The target was a GYD domain-containing protein from Acidimicrobiales, possibly a single domain of it, and the binder was an antibody Fv. All structures and binding effects described here were computed, and experiments might show otherwise.

Target sequence: MPKAVMFGKYSTEAWKGAVEQGATARETQVRALFESLGASLDGFYMLPGGDWDFMLMVDVPGADTLAAVKKAVSPTGAVVAQDTRVIMTAAEFDASGSGSYNAPNG

Starting design: VH: EVKLEESGGGLVQPGGSMKLSCVASGFTLDSFMMNWVRQSPEKGLEWVAEIAVTSYNAGTHYAESVKGRFTISRDDSKSSVYLQMNNLRPEDTGIYYCTRQYEFTFDYWGQGTLVTVSA VL: DIVLTQSPASLAVSLGQRATISCRASESGNSSIMKLANWFQQKPGQPPKLLIYSTEYRYSGVPARFSGSGSGTDFSLNIHPMEEDDIAMYFCQQHGIGGSTFGGGTKLEIK

Backbone model:
Amino acid sequence: MPKAVMFGKYSTEAWKGAVEQGATARETQVRALFESLGASLDGFYMLPGGDWDFMLMVDVPGADTLAAVKKAVSPTGAVVAQDTRVIMTAAEFDASGSGSYNAPNG
Amino acid sequence: EVKLEESGGGLVQPGGSMKLSCVASGFTLDSFMMNWVRQSPEKGLEWVAEIAVTSYNAGTHYAESVKGRFTISRDDSKSSVYLQMNNLRPEDTGIYYCTRQYEFTFDYWGQGTLVTVSA
Amino acid sequence: DIVLTQSPASLAVSLGQRATISCRASESGNSSIMKLANWFQQKPGQPPKLLIYSTEYRYSGVPARFSGSGSGTDFSLNIHPMEEDDIAMYFCQQHGIGGSTFGGGTKLEIK
Repeated sequence: MPKAVMFGKYSTEAWKGAVEQGATARETQVRALFESLGASLDGFYMLPGGDWDFMLMVDVPGADTLAAVKKAVSPTGAVVAQDTRVIMTAAEFDASGSGSYNAPNG
Repeated sequence: EVKLEESGGGLVQPGGSMKLSCVASGFTLDSFMMNWVRQSPEKGLEWVAEIAVTSYNAGTHYAESVKGRFTISRDDSKSSVYLQMNNLRPEDTGIYYCTRQYEFTFDYWGQGTLVTVSA
Repeated sequence: DIVLTQSPASLAVSLGQRATISCRASESGNSSIMKLANWFQQKPGQPPKLLIYSTEYRYSGVPARFSGSGSGTDFSLNIHPMEEDDIAMYFCQQHGIGGSTFGGGTKLEIK
């Protein structure tokens, strides 16, 4: 299953919610969201420095799953910026062959 | 203090129209997705409509039972959310709550406004 | 669509004892749902009030005697010790694609 890393930045109100209610509750919500879309959350990290507030590591079946997550989250206004990258291990890179096009797959 | 106050309910005949208002205070409305939820003795609590934050084009979604008849809208400059209800049916009778969305649930509810659709 | 079935519909509990309310999700209609339960308390003449979200987390200001648990399709709300202030209707809720679904409610009374 393809892997992605997702950086995100909270709105002021979403950040207040994480402080008041706890980040572990937020992780529980995020895990359930990805699972509801046939994906899994490998890691949820709060970022104490830099411009990003959190980072996710996820296993997704394809790009349509990443789009579905964005459609569920963006209307809420909680995440005001994001950067999502498909990633692969060094071994996966070595095994991908010459000339292959690898896209996140459903 | 977060507060939501609904108004505009009352008695209406089947086929009639009514517009509900919800005034928000104690928080910045434009940062929150907002919803209408109704309650009746027969059907209990029933989600009706949602409206996205304005930065996400204030996109809307509706329960199948009200689609095409109800329109949710927001005016963040007035800290208000609205529900225009057309072609009302007896089944639409209930208490209508304006709710603030927190994550994927509803952390604040107004007091509700009663809508009665009766011949 | 998902149907949330609460049980019992009515429950009477002595002061100081444990009240347990169940919520079961029936997966009719294959909707993508978040397998978490949220719980609300509603006293007569008042709107619902959020108690528990994401199955086990108390919302701010909710007393520690309220707790939630569960996984998959089976969820519970526990109230221990039962106090007079806890007389109310209790509802569970789940979020899914296409909107939220609520349980039918459980009336909690003092025995």

The site was largely helical, with residues numbered sequentially along each chain. The light chain lay along target residues Gln21 to Ser36, while the heavy chain reached target Glu13, Arg26 and the Ser74 to Gly77 segment. The starting design served as the first lead.

## Trial 1

In heavy-chain A52G/Y102E, Ala52 had rested against target Pro75, and Tyr102 against target Gln21. Predicted association was on par with the current lead, which was retained. Gly52 only grazed Pro75, while Glu102 hydrogen-bonded to Gln21 and formed a salt bridge with target Arg26. Light-chain Tyr53 lost its hydrogen bonds to Gln21, perhaps offsetting these gains.

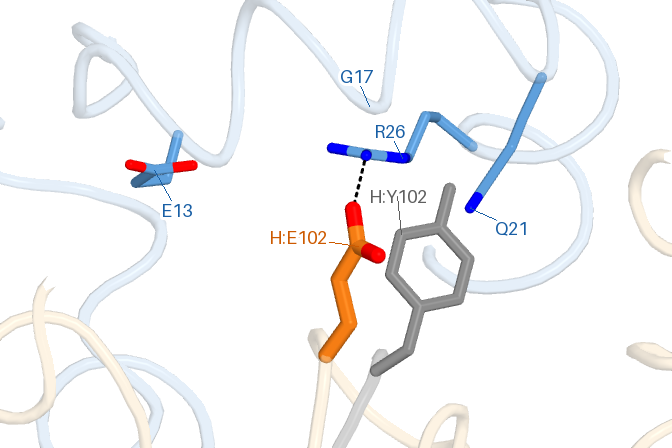
Heavy-chain Y102E near target Gln21 and Arg26, with the old side chain gray, the new one orange and target residues blue. Throughout, dashed lines are the polar contacts of just the one model drawn; the text counts only contacts that most of the models share.

## Trial 2

Heavy-chain Y56E accompanied light-chain Y57T/R58Q. Tyr56 had covered target Ser74 and Pro75; Tyr57 had covered target Thr24, Ala25 and Thr28, hydrogen-bonding to the last; Arg58 had grazed target Gln21. Modelled affinity was far lower, and the swaps were discarded. No reliable binding arrangement emerged, plausibly because two broad aromatic surfaces had been removed together.

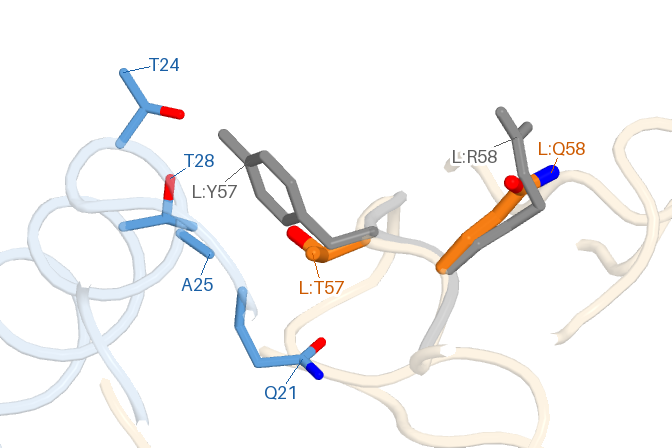
Light-chain Y57T/R58Q overlaid on the lead's pose, near target Gln21, Thr24, Ala25 and Thr28.

## Trial 3

Heavy-chain Y102F and light-chain Y53F removed the hydroxyls from two tyrosines contacting target Gln21, to which Tyr53 had hydrogen-bonded. The pair seemed to leave predicted affinity intact, and the lead stood. Both rings still met Gln21, and heavy-chain Glu103 gained a backbone hydrogen bond to target Gln29. Neither hydroxyl appeared essential here.

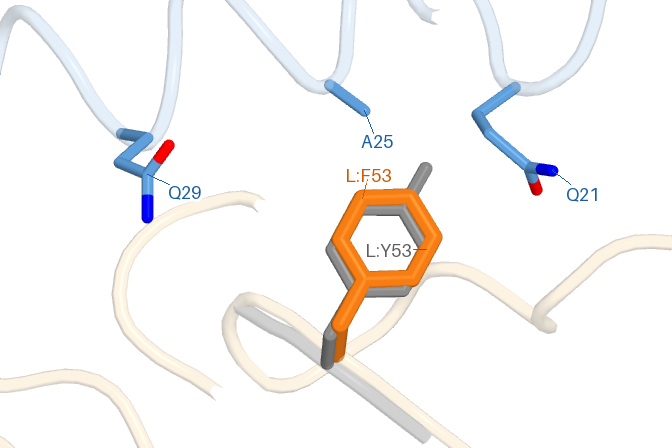
Light-chain Y53F beside target Gln21, Ala25 and Gln29.

## Trial 4

Heavy-chain F32L/V53I/Y56R altered the residues lying against target Glu13, Thr76/Gly77 and Ser74/Pro75, respectively. The prediction was, in short, far worse, and the variant was dropped. Most contacts survived, including the backbone hydrogen bond from position 53 to Pro75, although Ile53 left Thr76 and heavy-chain Ser31 left Glu13. These small changes did not explain so large a decline.

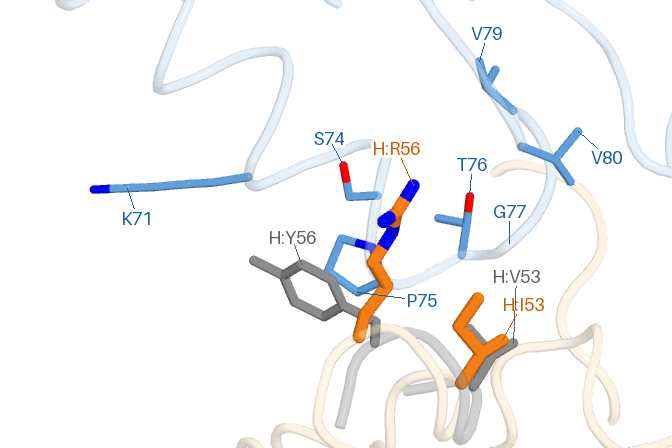
Heavy-chain V53I/Y56R around target Ser74, Pro75, Thr76 and Gly77.

## Trial 5

Heavy-chain F104L was paired with light-chain K35L. Phe104 had only brushed target Gln29, Leu33 and Ala72, and Lys35 target Ala32. The model indicated severely impaired binding, so neither swap was kept. The complex could not be placed with confidence. Given such light original contacts, either residue may have mattered by supporting its loop.

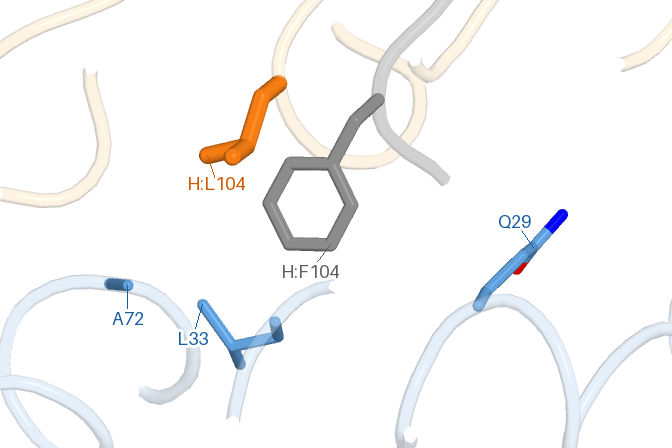
Heavy-chain F104L near target Gln29, Leu33 and Ala72.

## Trial 6

In heavy-chain E103I/T105V, Glu103 had formed a salt bridge with target Arg26 and touched target Gln29, whereas Thr105 had no stable contact. The mutant looked like an improvement in the predictions and became the current lead. Ile103 lay against Arg26 and target Ala78, and Val105 grazed Gln29. Heavy-chain Tyr102 left target Gln21 and gained hydrogen bonds to the backbone of target Glu13 and Ala14. The more hydrophobic loop probably seated better, though neither swap could be credited alone.

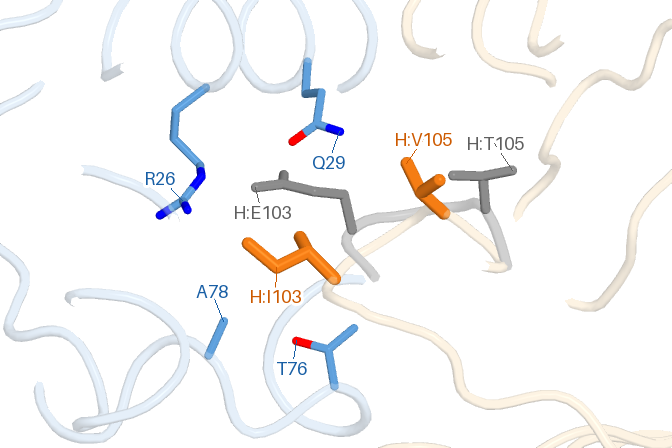
Heavy-chain E103I/T105V near target Arg26, Gln29, Thr76 and Ala78.

## Trial 7

Heavy-chain Y102E was combined with light-chain S31I. Tyr102 now lay along target Glu13, Ala14 and Gly17, hydrogen-bonding to their backbone and to target Arg26; Ser31 had no persistent contact. Computed association matched that of the current lead, which remained. Glu102 formed a salt bridge with Arg26, possibly compensating for the tyrosine's lost contacts, while Ile31 stayed unengaged.

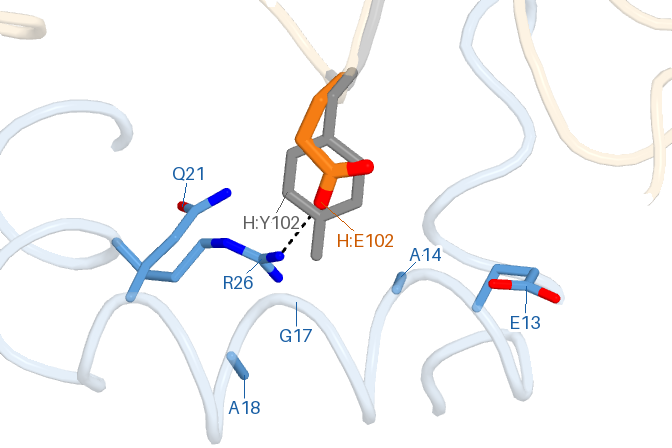
Heavy-chain Y102E among target Glu13, Ala14, Gly17 and Arg26.

## Trial 8

Heavy-chain F104H joined light-chain Y57D/S60R. In the current lead, Phe104 pressed against target Leu33 and Thr76, Tyr57 covered target Thr24, Ala25 and Thr28, and Ser60 skimmed target Gln21. Predicted affinity was much lower, and the variant was set aside. No dependable pose was found. Polar replacements probably suited the two aromatic sites poorly, although their effects were inseparable.

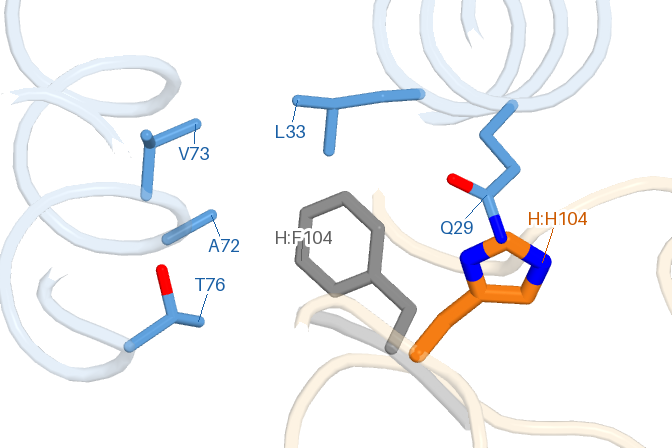
Heavy-chain F104H overlaid on the lead's pose, near target Leu33, Ala72 and Thr76.

## Trial 9

Heavy-chain Y56I/Y102K and light-chain S60N replaced the tyrosine over target Ser74 and Pro75, the tyrosine bridging target Glu13 and Arg26, and the serine near target Gln21. Together they sharply diminished modelled affinity and were rejected. The binding geometry was left uncertain. Lys102 may have been repelled by Arg26, and isoleucine may have covered Pro75 less well than a ring.

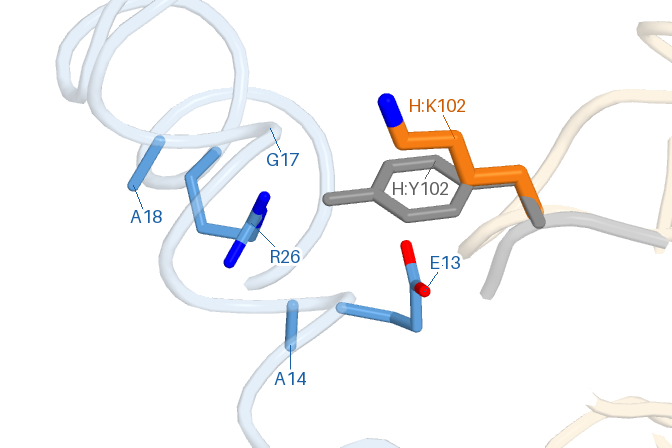
Heavy-chain Y102K overlaid on the lead's pose, near target Glu13, Gly17 and Arg26.

## Trial 10

Heavy-chain Y102E again removed the tyrosine spanning target Glu13 to Arg26, this time with light-chain I33V at a residue that skirted target Ser36. The computed effect was best described as neutral, leaving the lead unchanged. Val33 remained peripheral, and Glu102 again paired with Arg26, suggesting that this salt bridge was an adequate substitute.

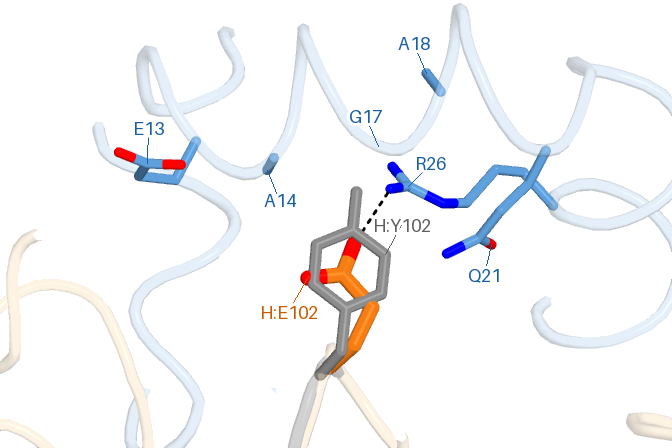
Heavy-chain Y102E with target Glu13, Gly17, Gln21 and Arg26.

## Trial 11

Heavy-chain F32L and light-chain S60R changed a ring resting on target Glu13 and a serine at the edge of target Gln21. The model reported impaired binding, and the pair was not adopted. Arg60 gained a salt bridge with target Glu20 and a backbone hydrogen bond to Gln21, but Leu32 scarcely reached Glu13. The lost packing may have outweighed the new polar contacts.

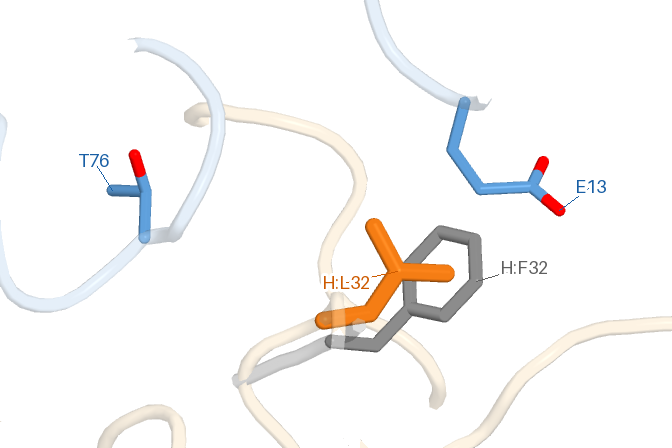
Heavy-chain F32L near target Glu13 and Thr76.

## Trial 12

Heavy-chain M33I came with light-chain S60T. Met33 had lain across target Pro75 and Thr76, and Ser60 had brushed target Gln21. The mutant was a predicted step backward, so the lead was kept. Ile33 retained both partners and Thr60 had none, which left the decline largely unexplained. A branched side chain may have fitted less comfortably than flexible methionine.

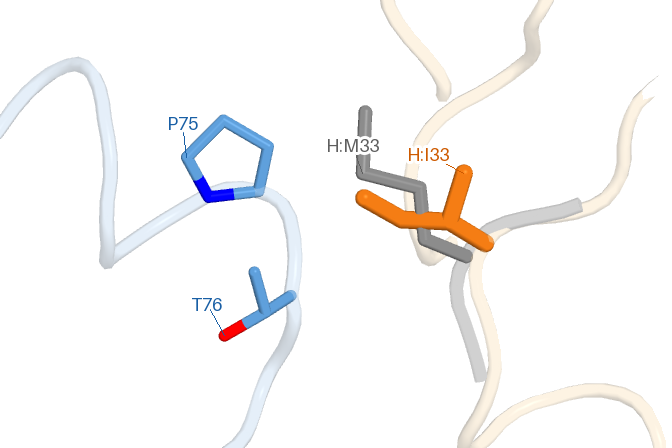
Heavy-chain M33I against target Pro75 and Thr76.

## Trial 13

Heavy-chain S31Y/F32R accompanied light-chain M34W. Ser31 had grazed target Glu13 and Thr76, Phe32 had rested on Glu13, and Met34 had nestled among target Gln29, Ala32 and Leu33. Predicted association was strongly disfavored relative to the current lead, which stood. Tyr31 reached target Ser11 and Arg32 paired with Glu13, but heavy-chain Tyr102 lost its hold on Glu13. Trp34 made no lasting contact, perhaps being too bulky for methionine's niche.

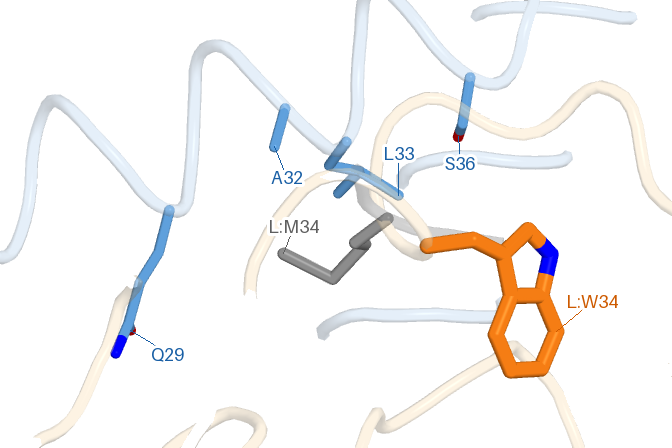
Light-chain M34W near target Gln29, Ala32, Leu33 and Ser36.

## Trial 14

In light-chain S32H/Y57F, Ser32 had lightly touched target Ser36, while Tyr57 had covered target Thr24, Ala25 and Thr28 and hydrogen-bonded to Thr28. Modelled affinity was about the same, and neither swap was carried forward. His32 hydrogen-bonded to the Ser36 backbone and met target Leu37. Phe57 preserved the packing without the hydrogen bond, suggesting that the ring mattered more, unless His32 masked a loss.

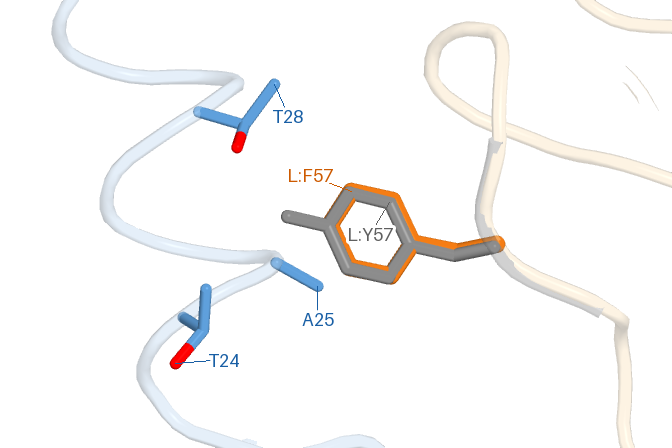
Light-chain Y57F against target Thr24, Ala25 and Thr28.

## Trial 15

Heavy-chain A52G was joined by light-chain N30K/S32G. Ala52 had contacted target Pro75, Asn30 had no regular partner, and Ser32 had skimmed target Ser36. The swaps enhanced predicted affinity, and the variant became the current lead. Gly32 formed a backbone-to-backbone hydrogen bond with Ser36, and light-chain Ile97 gained contact with target Leu33. Heavy-chain Val53 settled against Pro75, which Gly52 only grazed, and Lys30 remained unengaged. Glycine may have let the light-chain loop approach more closely, but no swap was tested alone.

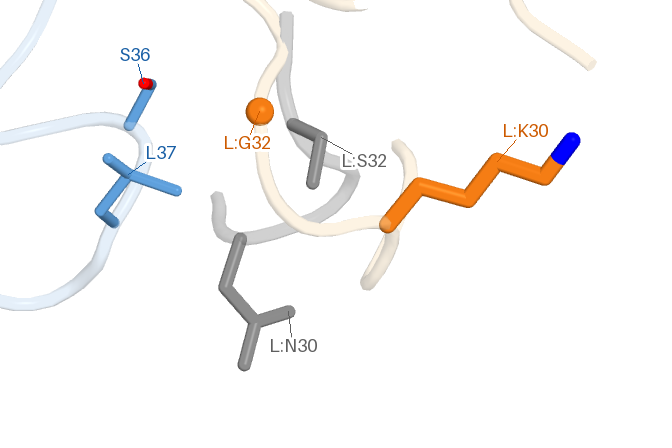
Light-chain N30K/S32G near target Ser36 and Leu37.

## The resulting interface

The best design carried heavy-chain A52G/E103I/T105V and light-chain N30K/S32G. It was predicted to bind better than the starting design, with a confidently modelled interface.

Final design: VH: EVKLEESGGGLVQPGGSMKLSCVASGFTLDSFMMNWVRQSPEKGLEWVAEIGVTSYNAGTHYAESVKGRFTISRDDSKSSVYLQMNNLRPEDTGIYYCTRQYIFVFDYWGQGTLVTVSA VL: DIVLTQSPASLAVSLGQRATISCRASESGKSGIMKLANWFQQKPGQPPKLLIYSTEYRYSGVPARFSGSGSGTDFSLNIHPMEEDDIAMYFCQQHGIGGSTFGGGTKLEIK

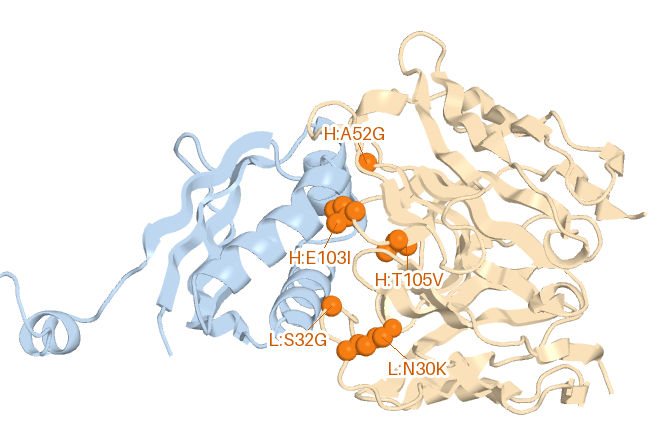
The final complex, with the target pale blue, the binder pale orange and side chains differing from the start as orange spheres.

The predictions favored aromatic and hydrophobic coverage, anchored by backbone hydrogen bonds. In the heavy chain, this meant Phe32 on target Glu13; Met33, Val53 and Tyr56 around target Pro75; and Phe104 against target Leu33 and Thr76. Beside target Arg26, position 102 accepted tyrosine or glutamate, and hydrophobic Ile103 and Val105 were favored as a pair.

In the light chain, the predictions favored a ring at position 57 over target Thr24 to Thr28, with aliphatic Met34 and Leu36 around target Ala32 and Ile97 against target Leu33. Position 53 accepted tyrosine or phenylalanine, and Gly32 suited a close approach to target Ser36.

Although the evidence came from combined swaps, the predictions argued against removing the rings at heavy-chain 32, 56 and 104 or light-chain 57, replacing either interface methionine, or placing lysine beside target Arg26. A new salt bridge did not by itself signal a better design.